Edits to a nanobody modelled against a STAS/SEC14 domain-containing protein

The starting design was a nanobody (VHH) modelled with all three CDR loops and part of its framework against a largely hydrophobic face of a STAS/SEC14 domain-containing protein from Cytophagales. All structures and binding outcomes here were computed, and none was measured. Numbering is sequential along each chain and follows no antibody scheme.

Target: MEYVYKNKFLQVTYDADRKLMINTWLPECKYMTDTDYKAQMMEYAERVEKYRPDVSMADAINFLYTITPEIQDWTNSEFMPRFIGAGVKKQAFLVSKDLFSQVSVEQTMNEEQNIKAFQFRYFKSREEALGWLTNS

Starting design: QVQLQESGGGLVQPGGSLRLSCAASGSGTTFFMEGWYRQPPGKQREWVATIISNGRTEYADSVKGRFAISRDNAKNTVYLQMNDLKPEDTAVYYCNAGSFLKQSWGQGTQVTVSS

This is the structural model for those sequences.
């Protein structure tokens, strides 16, 4: 495992043996401007395109930056196509317990059966997220 | 905050067609992935079709060649065109949309296929 991008807001590591990329948001990210956020996501997109991981985890436990609807739209239109286009097959979001309760309850029963091109899931446990990413 | 509303369900004869709509309203209506799921009576919710923001589509084997998912970005609406409907397609159909760190579901629309 090696760092492929690192600053005060975001750390990105790549494990070539598992083809696993992990982006970890640091507590300082709560002070990011929208410009800072976009810059981090573009740097991350470049590493995803360079290393082409099979699986990815976003460690968002300390992700305290407030995503406005406009930033969410930007992320979905400007970042996600590059991320998916690089060939990532599974994306785990490791999130706080509070956010997990908001996003996750029904995802577990139906999503794992059928989608082959790209899957994403939310977790409150790093171990469960890694298990899902490394098992089929 | 986004809200998803399905419409277009109903009663149809085998071999018939329906078009479901999923209209997104509110803030944050750009999604990287949208899809349709269904819950047949007495069964678990199952995946039907997905459209990704790059235009790529995927379908469950049971509906390939009969169903088509599409998106109208100007209307913030995803459609599911269902042709050659069969009794086993009877279910409540749900739309789903994925955003960064957020996932949204509609309330569902009933599709009943009966002779």
């Amino acid at each position: 495992m090696e760092y492929v991008y690192k600053n005060k807001f975001l750390q990105v590591t790549y494990d070539a043996d598992r083809k696993l990329m992990i982006n970890t948001w640091l507590p300082e990210c709560k002070y990011m401007t929208d410009t800072d956020y976009k810059a981090q996501m573009m740097e991350y997109a470049e590493r995803v395109e360079k290393y082409r991981p099979d699986v990815s985890m976003a460690d968002a436990i300390n992700f305290l930056y407030t995503i406005t609807p406009e930033i969410q739209d930007w992320t979905n239109s400007e970042f996600m196509p590059r991320f998916i286009g690089a060939g990532v097959k599974k994306q785990a979001f490791l999130v706080s317990k509070d956010l997990f309760s908001q996003v996750s309850v029904e995802q577990t029963m139906n999503e794992e059966q059928n989608i082959k091109a790209f899957q994403f899931r939310y977790f409150k446990s790093r171990e469960e997220a890694l298990g899902w990413l490394t098992n089929s | 905050q986004v809200q998803l509303q399905e419409s277009g369900g109903g009663l149809v004869q085998p071999g018939g067609s329906l078009r479901l709509s999923c209209a997104a309203s509110g803030s944050g209506t750009t999604f990287f992935m949208e899809g349709w799921y269904r819950q047949p009576p007495g069964k678990q919710r199952e995946w039907v079709a997905t459209i990704i923001s790059n235009g790529r589509t995927e379908y469950a084997d049971s509906v390939k060649g009969r169903f088509a998912i599409s998106r109208d970005n100007a209307k913030n609406t995803v459609y599911l065109q269902m042709n050659d409907l069969k009794p086993e397609d009877t279910a409540v159909y749900y739309c789903n949309a994925g955003s960064f760190l957020k996932q949204s579901w509609g309330q569902g629309t009933q599709v009943t296929v009966s002779s």

In the binder's CDR1, T30 hydrogen-bonded to target D73 and N76, while F32 and M33 rested against target F118 and F120. In CDR2, I52 met target I84, and E58 hydrogen-bonded to the backbone of target K116 and A117. Framework W47 lay against target N114 and I115, and CDR3 residues F100 and L101 against target F63 and F93. Each trial edited the binder and was compared with the incumbent, the best design up to that point.

Trial 1, F31L, scored far below the incumbent. Binder F31 had only grazed target N76, yet the leucine variant could not be placed reliably. So slight a contact does not explain the loss.

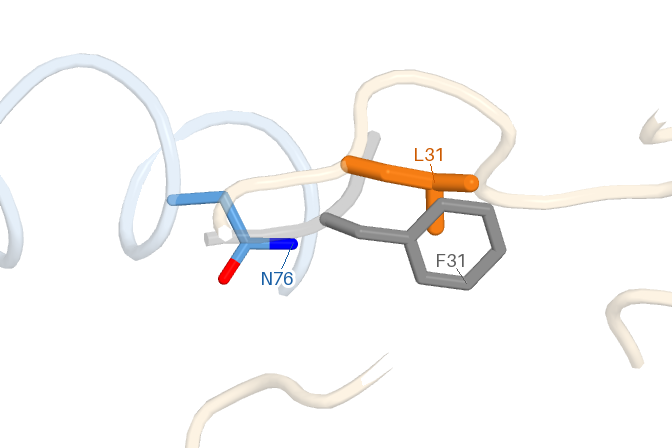
F31L near target N76, with the old side chain in gray, the new one in orange and target residues in blue. Each close-up shows one of several predicted models, with close polar atoms joined by dashes; the text follows the consensus of the predictions, so the two can differ.

In trial 2, I52T decreased predicted affinity. Binder I52 had rested against target I84, and the variant's position was uncertain. Threonine is smaller and polar, and probably suits this nonpolar neighbour less well.

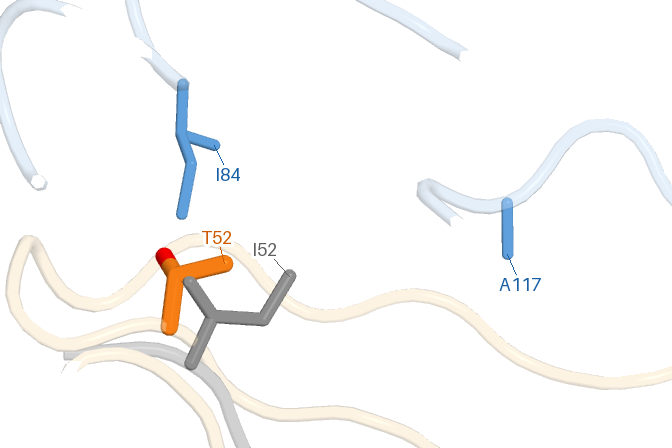
I52T with target I84 and A117.

Trial 3, F32M, came out behind in the prediction. The binder's ring had lain among target M80, F118 and F120, and no dependable binding mode emerged without it. Methionine is hydrophobic but flexible, and may be a poor substitute for a flat aromatic face.

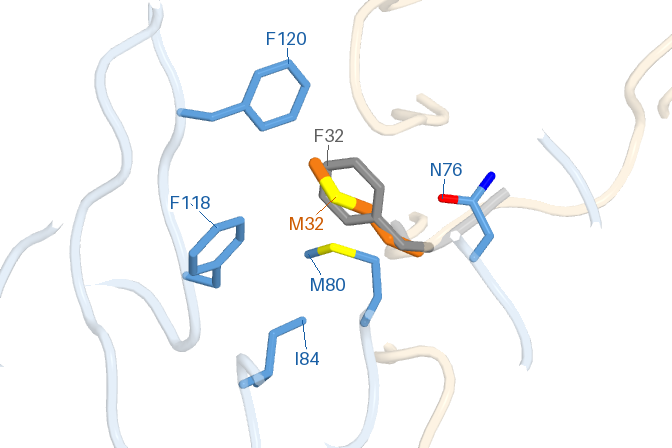
F32M with target N76, M80, I84, F118 and F120.

With F100E+L101M in trial 4, predicted affinity fell sharply. Binder F100 had contacted target F63, I67, T75 and F93, with L101 sharing the two phenylalanines. The variant had no reliable placement. A charge in this oily pocket is a plausible cause, but the edits were not separated.

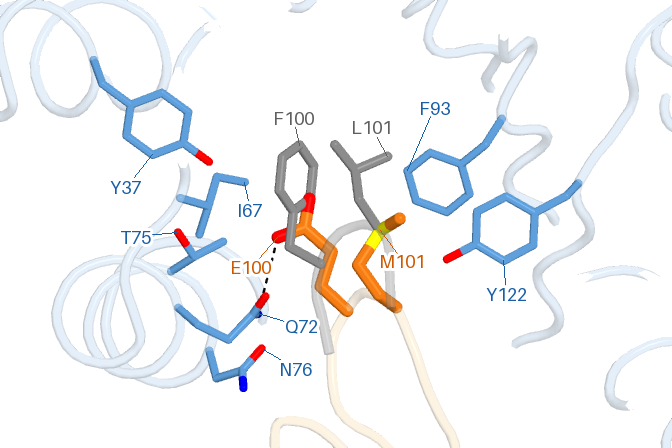
F100E+L101M with target I67, Q72, T75, N76, F93 and Y122.

Trial 5, F31V, scored below the incumbent. As with leucine, the light touch on target N76 gave way to an uncertain complex. The binder's ring may help to shape CDR1, a role that interface contacts would not reveal.

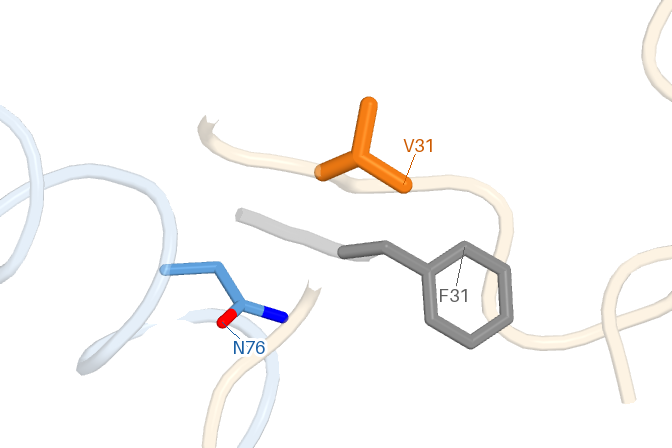
F31V near target N76.

In trial 6, G28Y+F100M came out far behind in the prediction. Binder G28 had skimmed target P69 and D73, while F100 occupied its pocket, and the variant could not be positioned with confidence. Either replacing a flexible glycine or removing the ring could have been responsible.

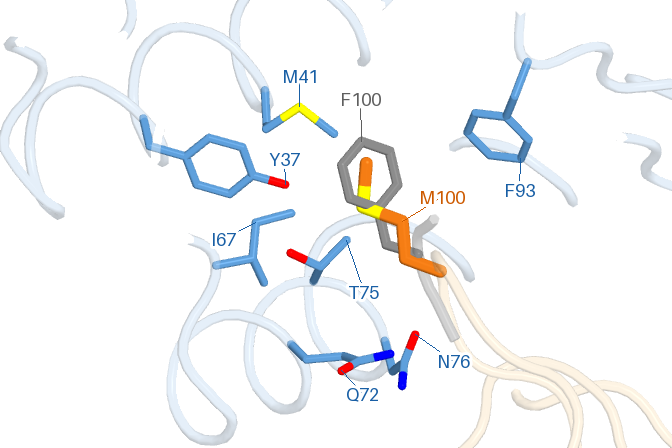
F100M with target I67, Q72, T75, N76 and F93.

F32K, in trial 7, greatly decreased predicted affinity. It put a charged side chain where the binder's ring had met target M80, F118 and F120, and left no trustworthy placement. Burying a charge on that patch would probably be costly.

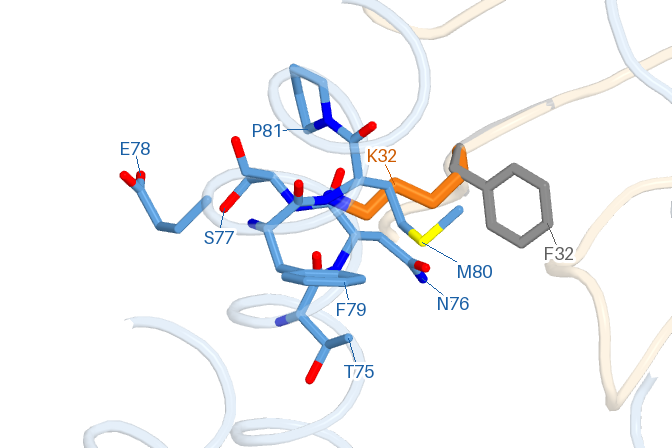
F32K, laid onto the earlier design's pose, with target residues T75 to P81.

Trial 8, S53F+G98A, scored above the incumbent and replaced it. Binder S53 had only brushed target N76 and P81, whereas F53 lay against P81 and I84. The methyl of binder A98 met target F120, which glycine had hardly reached. Binder Y37 gained target M109, although binder I52 lost target I84 and binder F100 lost target F63. Added nonpolar contact may explain the gain, but neither edit can be credited alone.

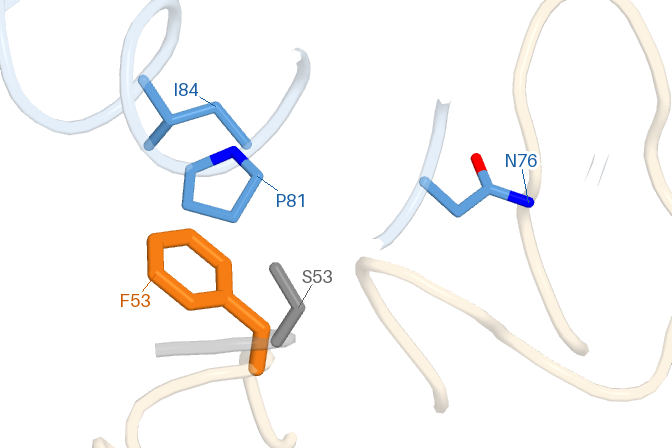
S53F with target N76, P81 and I84.

Predicted affinity increased with I52L in trial 9, and the edit was carried forward. Binder I52 by then only grazed target A117, whereas leucine settled against it, and binder W47 picked up contact with target I115. Leucine stays nonpolar, unlike threonine, and branches farther from the backbone than isoleucine, which may improve the fit.

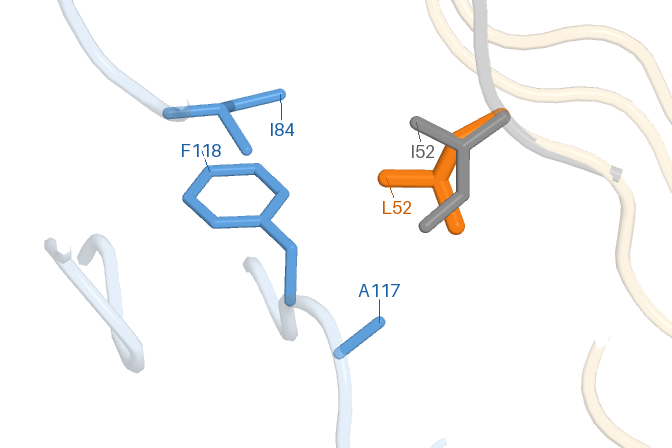
I52L with target I84, A117 and F118.

Trial 10, R56S, scored level with the incumbent, which was retained. Binder R56 had leaned on target A117, while serine made no lasting contact. The arginine's contact apparently contributed little.

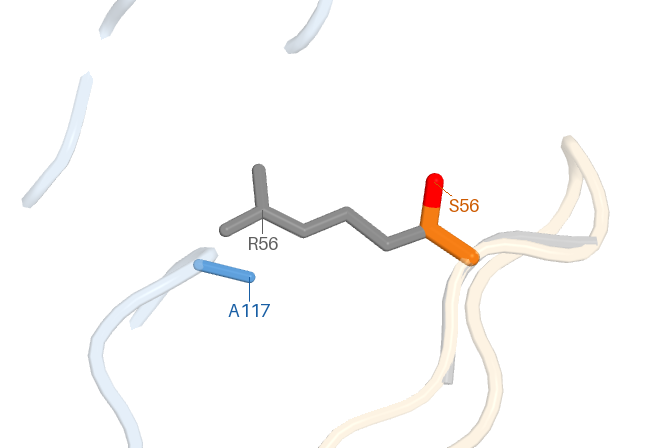
R56S near target A117.

In trial 11, F32L scored far below the incumbent. Binder F32 now touched target I84 as well as M80, F118 and F120, and the leucine variant had no dependable binding mode. Together with the methionine and lysine results, this suggested that the site favors an aromatic ring over hydrophobicity alone.

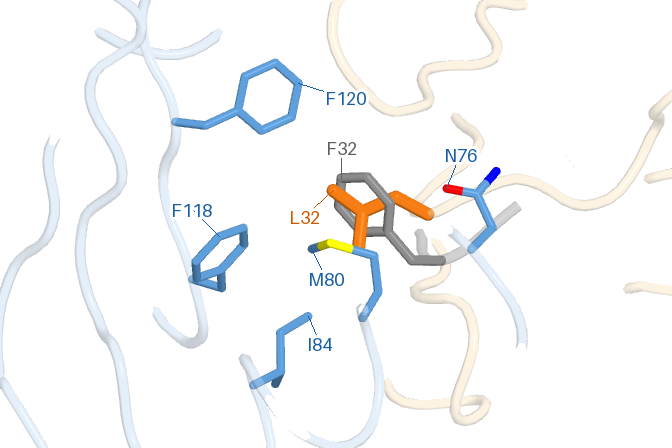
F32L with target N76, M80, I84, F118 and F120.

Trial 12, G28H+S99T, brought a large decrease in predicted affinity. Binder G28 had been barely within reach of target P69 and D73, while binder S99 touched target Q72 and hydrogen-bonded to N76. The variant's placement was unresolved. Both edits add bulk beside the same helix, so crowding is possible, but their effects cannot be told apart.

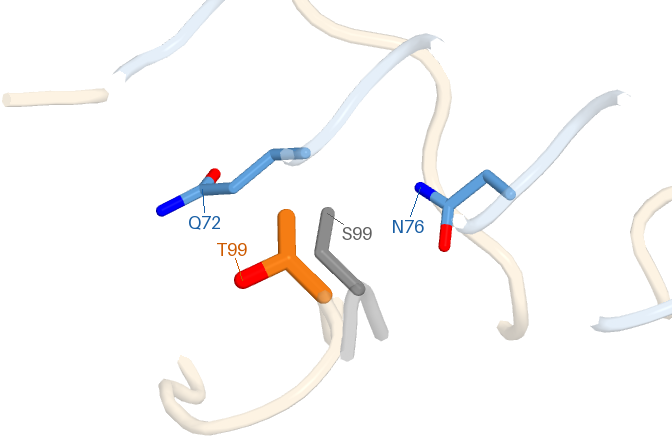
S99T with target Q72 and N76.

F53V came out ahead in the prediction in trial 13 and became the incumbent. Valine kept target P81 and exchanged I84 for M80. Binder M33 gained target I115 and binder L52 gained target F118, while binder E58, S99 and F100 lost side-chain packing with target A117, Q72 and M41, respectively. The smaller residue may have let CDR2 settle more closely.

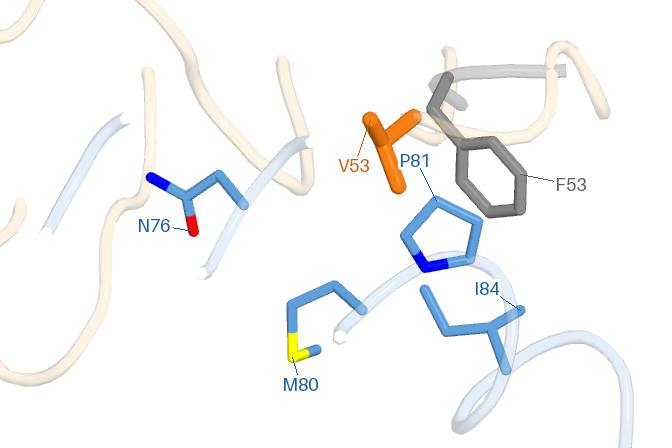
F53V with target N76, M80, P81 and I84.

Trial 14, A98L, scored far below the incumbent. Leucine touched target F120 as alanine had, but binder Q103 moved from F120 to target E106. There may be room here for little more than a methyl group.

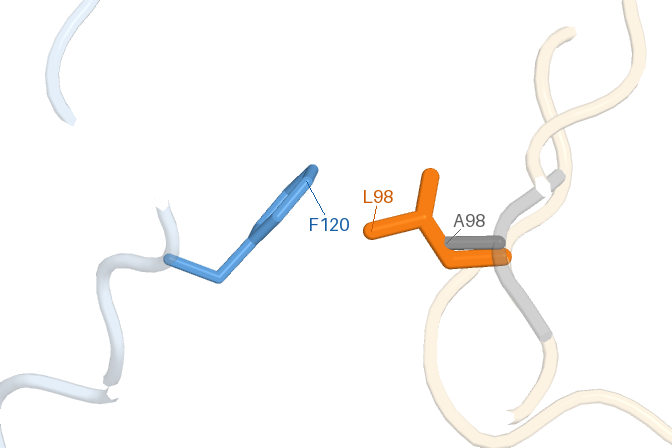
A98L with target F120.

L101F, in trial 15, left predicted affinity essentially unchanged and was not kept. Binder L101 had contacted target F63 and F93. Phenylalanine added target A60, I67, V95 and L99 and a backbone hydrogen bond to Y122, while binder Q103 reached target E106. The broader contact brought no evident benefit.

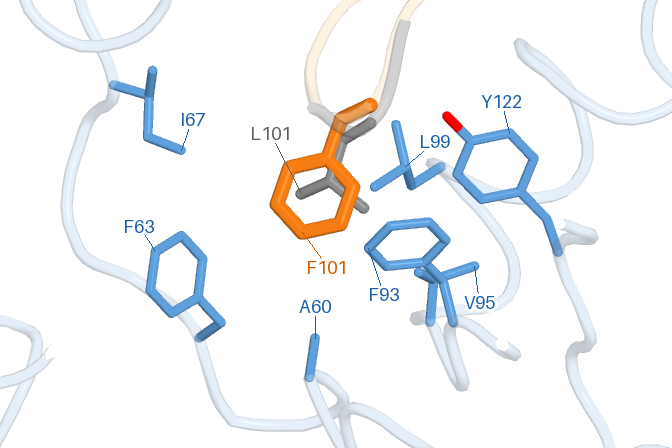
L101F with target A60, F63, I67, F93, V95, L99 and Y122.

In trial 16, V53A greatly increased predicted affinity and was adopted. Alanine retained target M80 and P81, binder L52 gained target I84, and binder N54 gained target P81 and I84. Binder L101 left target F63 and F93, and binder K102 lost its backbone hydrogen bond to target Y122. The progression from phenylalanine through valine to alanine suggested that a small side chain lets its neighbours reach this helix.

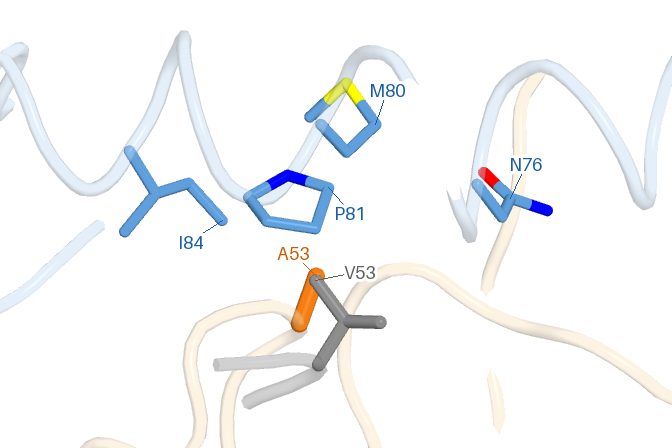
V53A with target N76, M80, P81 and I84.

Trial 17, L101I, came out far behind in the prediction. Binder L101 now lay against target L99 and Y122, and isoleucine kept only the backbone hydrogen bond to Y122. Binder F100 lost target Y122 and its backbone bond to Q72, although binder Q103 gained target F120. Branching next to the backbone, absent from both leucine and phenylalanine, may have disturbed CDR3.

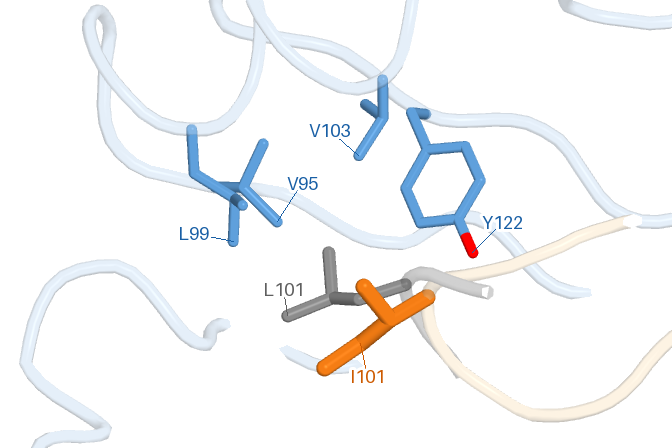
L101I with target V95, L99, V103 and Y122.

With F100Y in trial 18, the design scored far below the incumbent. Tyrosine kept target F93 and the backbone bond to Q72, added one to N76, and exchanged F63 and Y122 for M41 and T75. Binder L101 and K102 recovered their earlier contacts, but binder L52 lost target I84 and F118, and binder A53 lost target M80. Accommodating the hydroxyl may have shifted the nanobody at the expense of CDR2.

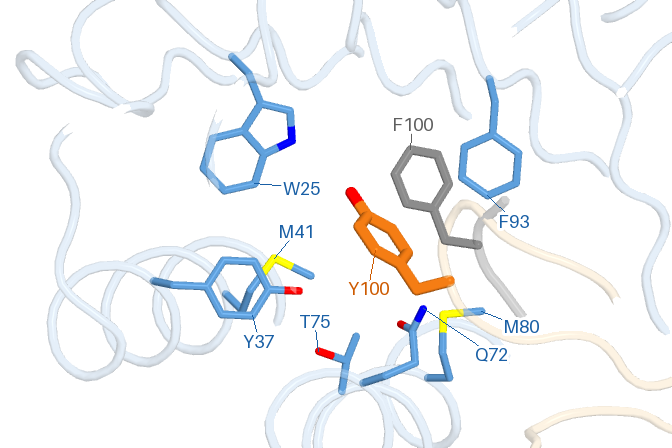
F100Y with target W25, Y37, M41, Q72, T75, M80 and F93.

The best design was that of trial 16, carrying I52L+S53A+G98A. It scored far above the starting design, and its interface was predicted with confidence.

Final design: QVQLQESGGGLVQPGGSLRLSCAASGSGTTFFMEGWYRQPPGKQREWVATILANGRTEYADSVKGRFAISRDNAKNTVYLQMNDLKPEDTAVYYCNAASFLKQSWGQGTQVTVSS

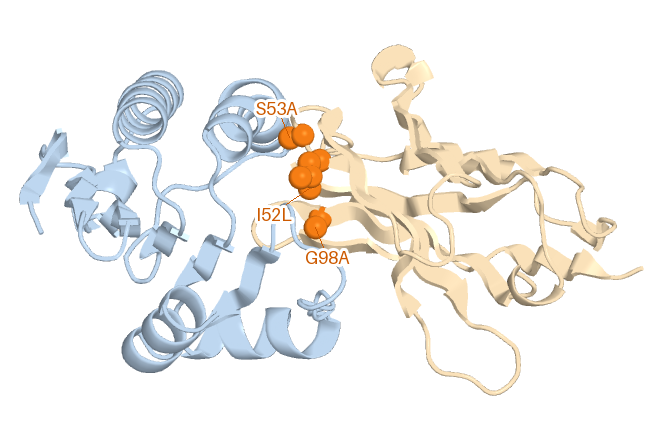
The final complex, with the target in pale blue, the binder in pale orange and the side chains that differ from the start as orange spheres.

For this target, the predictions favor a binder with phenylalanine at 32, against target M80, F118 and F120, and at 100, against target F63, F93 and Y122. They favor leucine at binder position 52, spanning target I84, A117 and F118, and alanine at 53, beside target M80 and P81. Alanine suits binder position 98, facing target F120, although its advantage over glycine was never isolated. Binder position 101 accepted leucine or phenylalanine, and the arginine at 56 appeared dispensable. Hydrogen bonds from binder T30, E58 and S99 bordered this nonpolar core, but none of these residues was tested alone.

The predictions argue against replacing binder F32 with a charged or aliphatic residue, or binder F31 with leucine or valine despite its slight contact. They also disfavor threonine at binder position 52, bulk at 53 or 98, a ring hydroxyl at 100 and isoleucine at 101. Larger residues at binder positions 28 and 99 appeared only in paired edits that scored poorly, so caution there is provisional.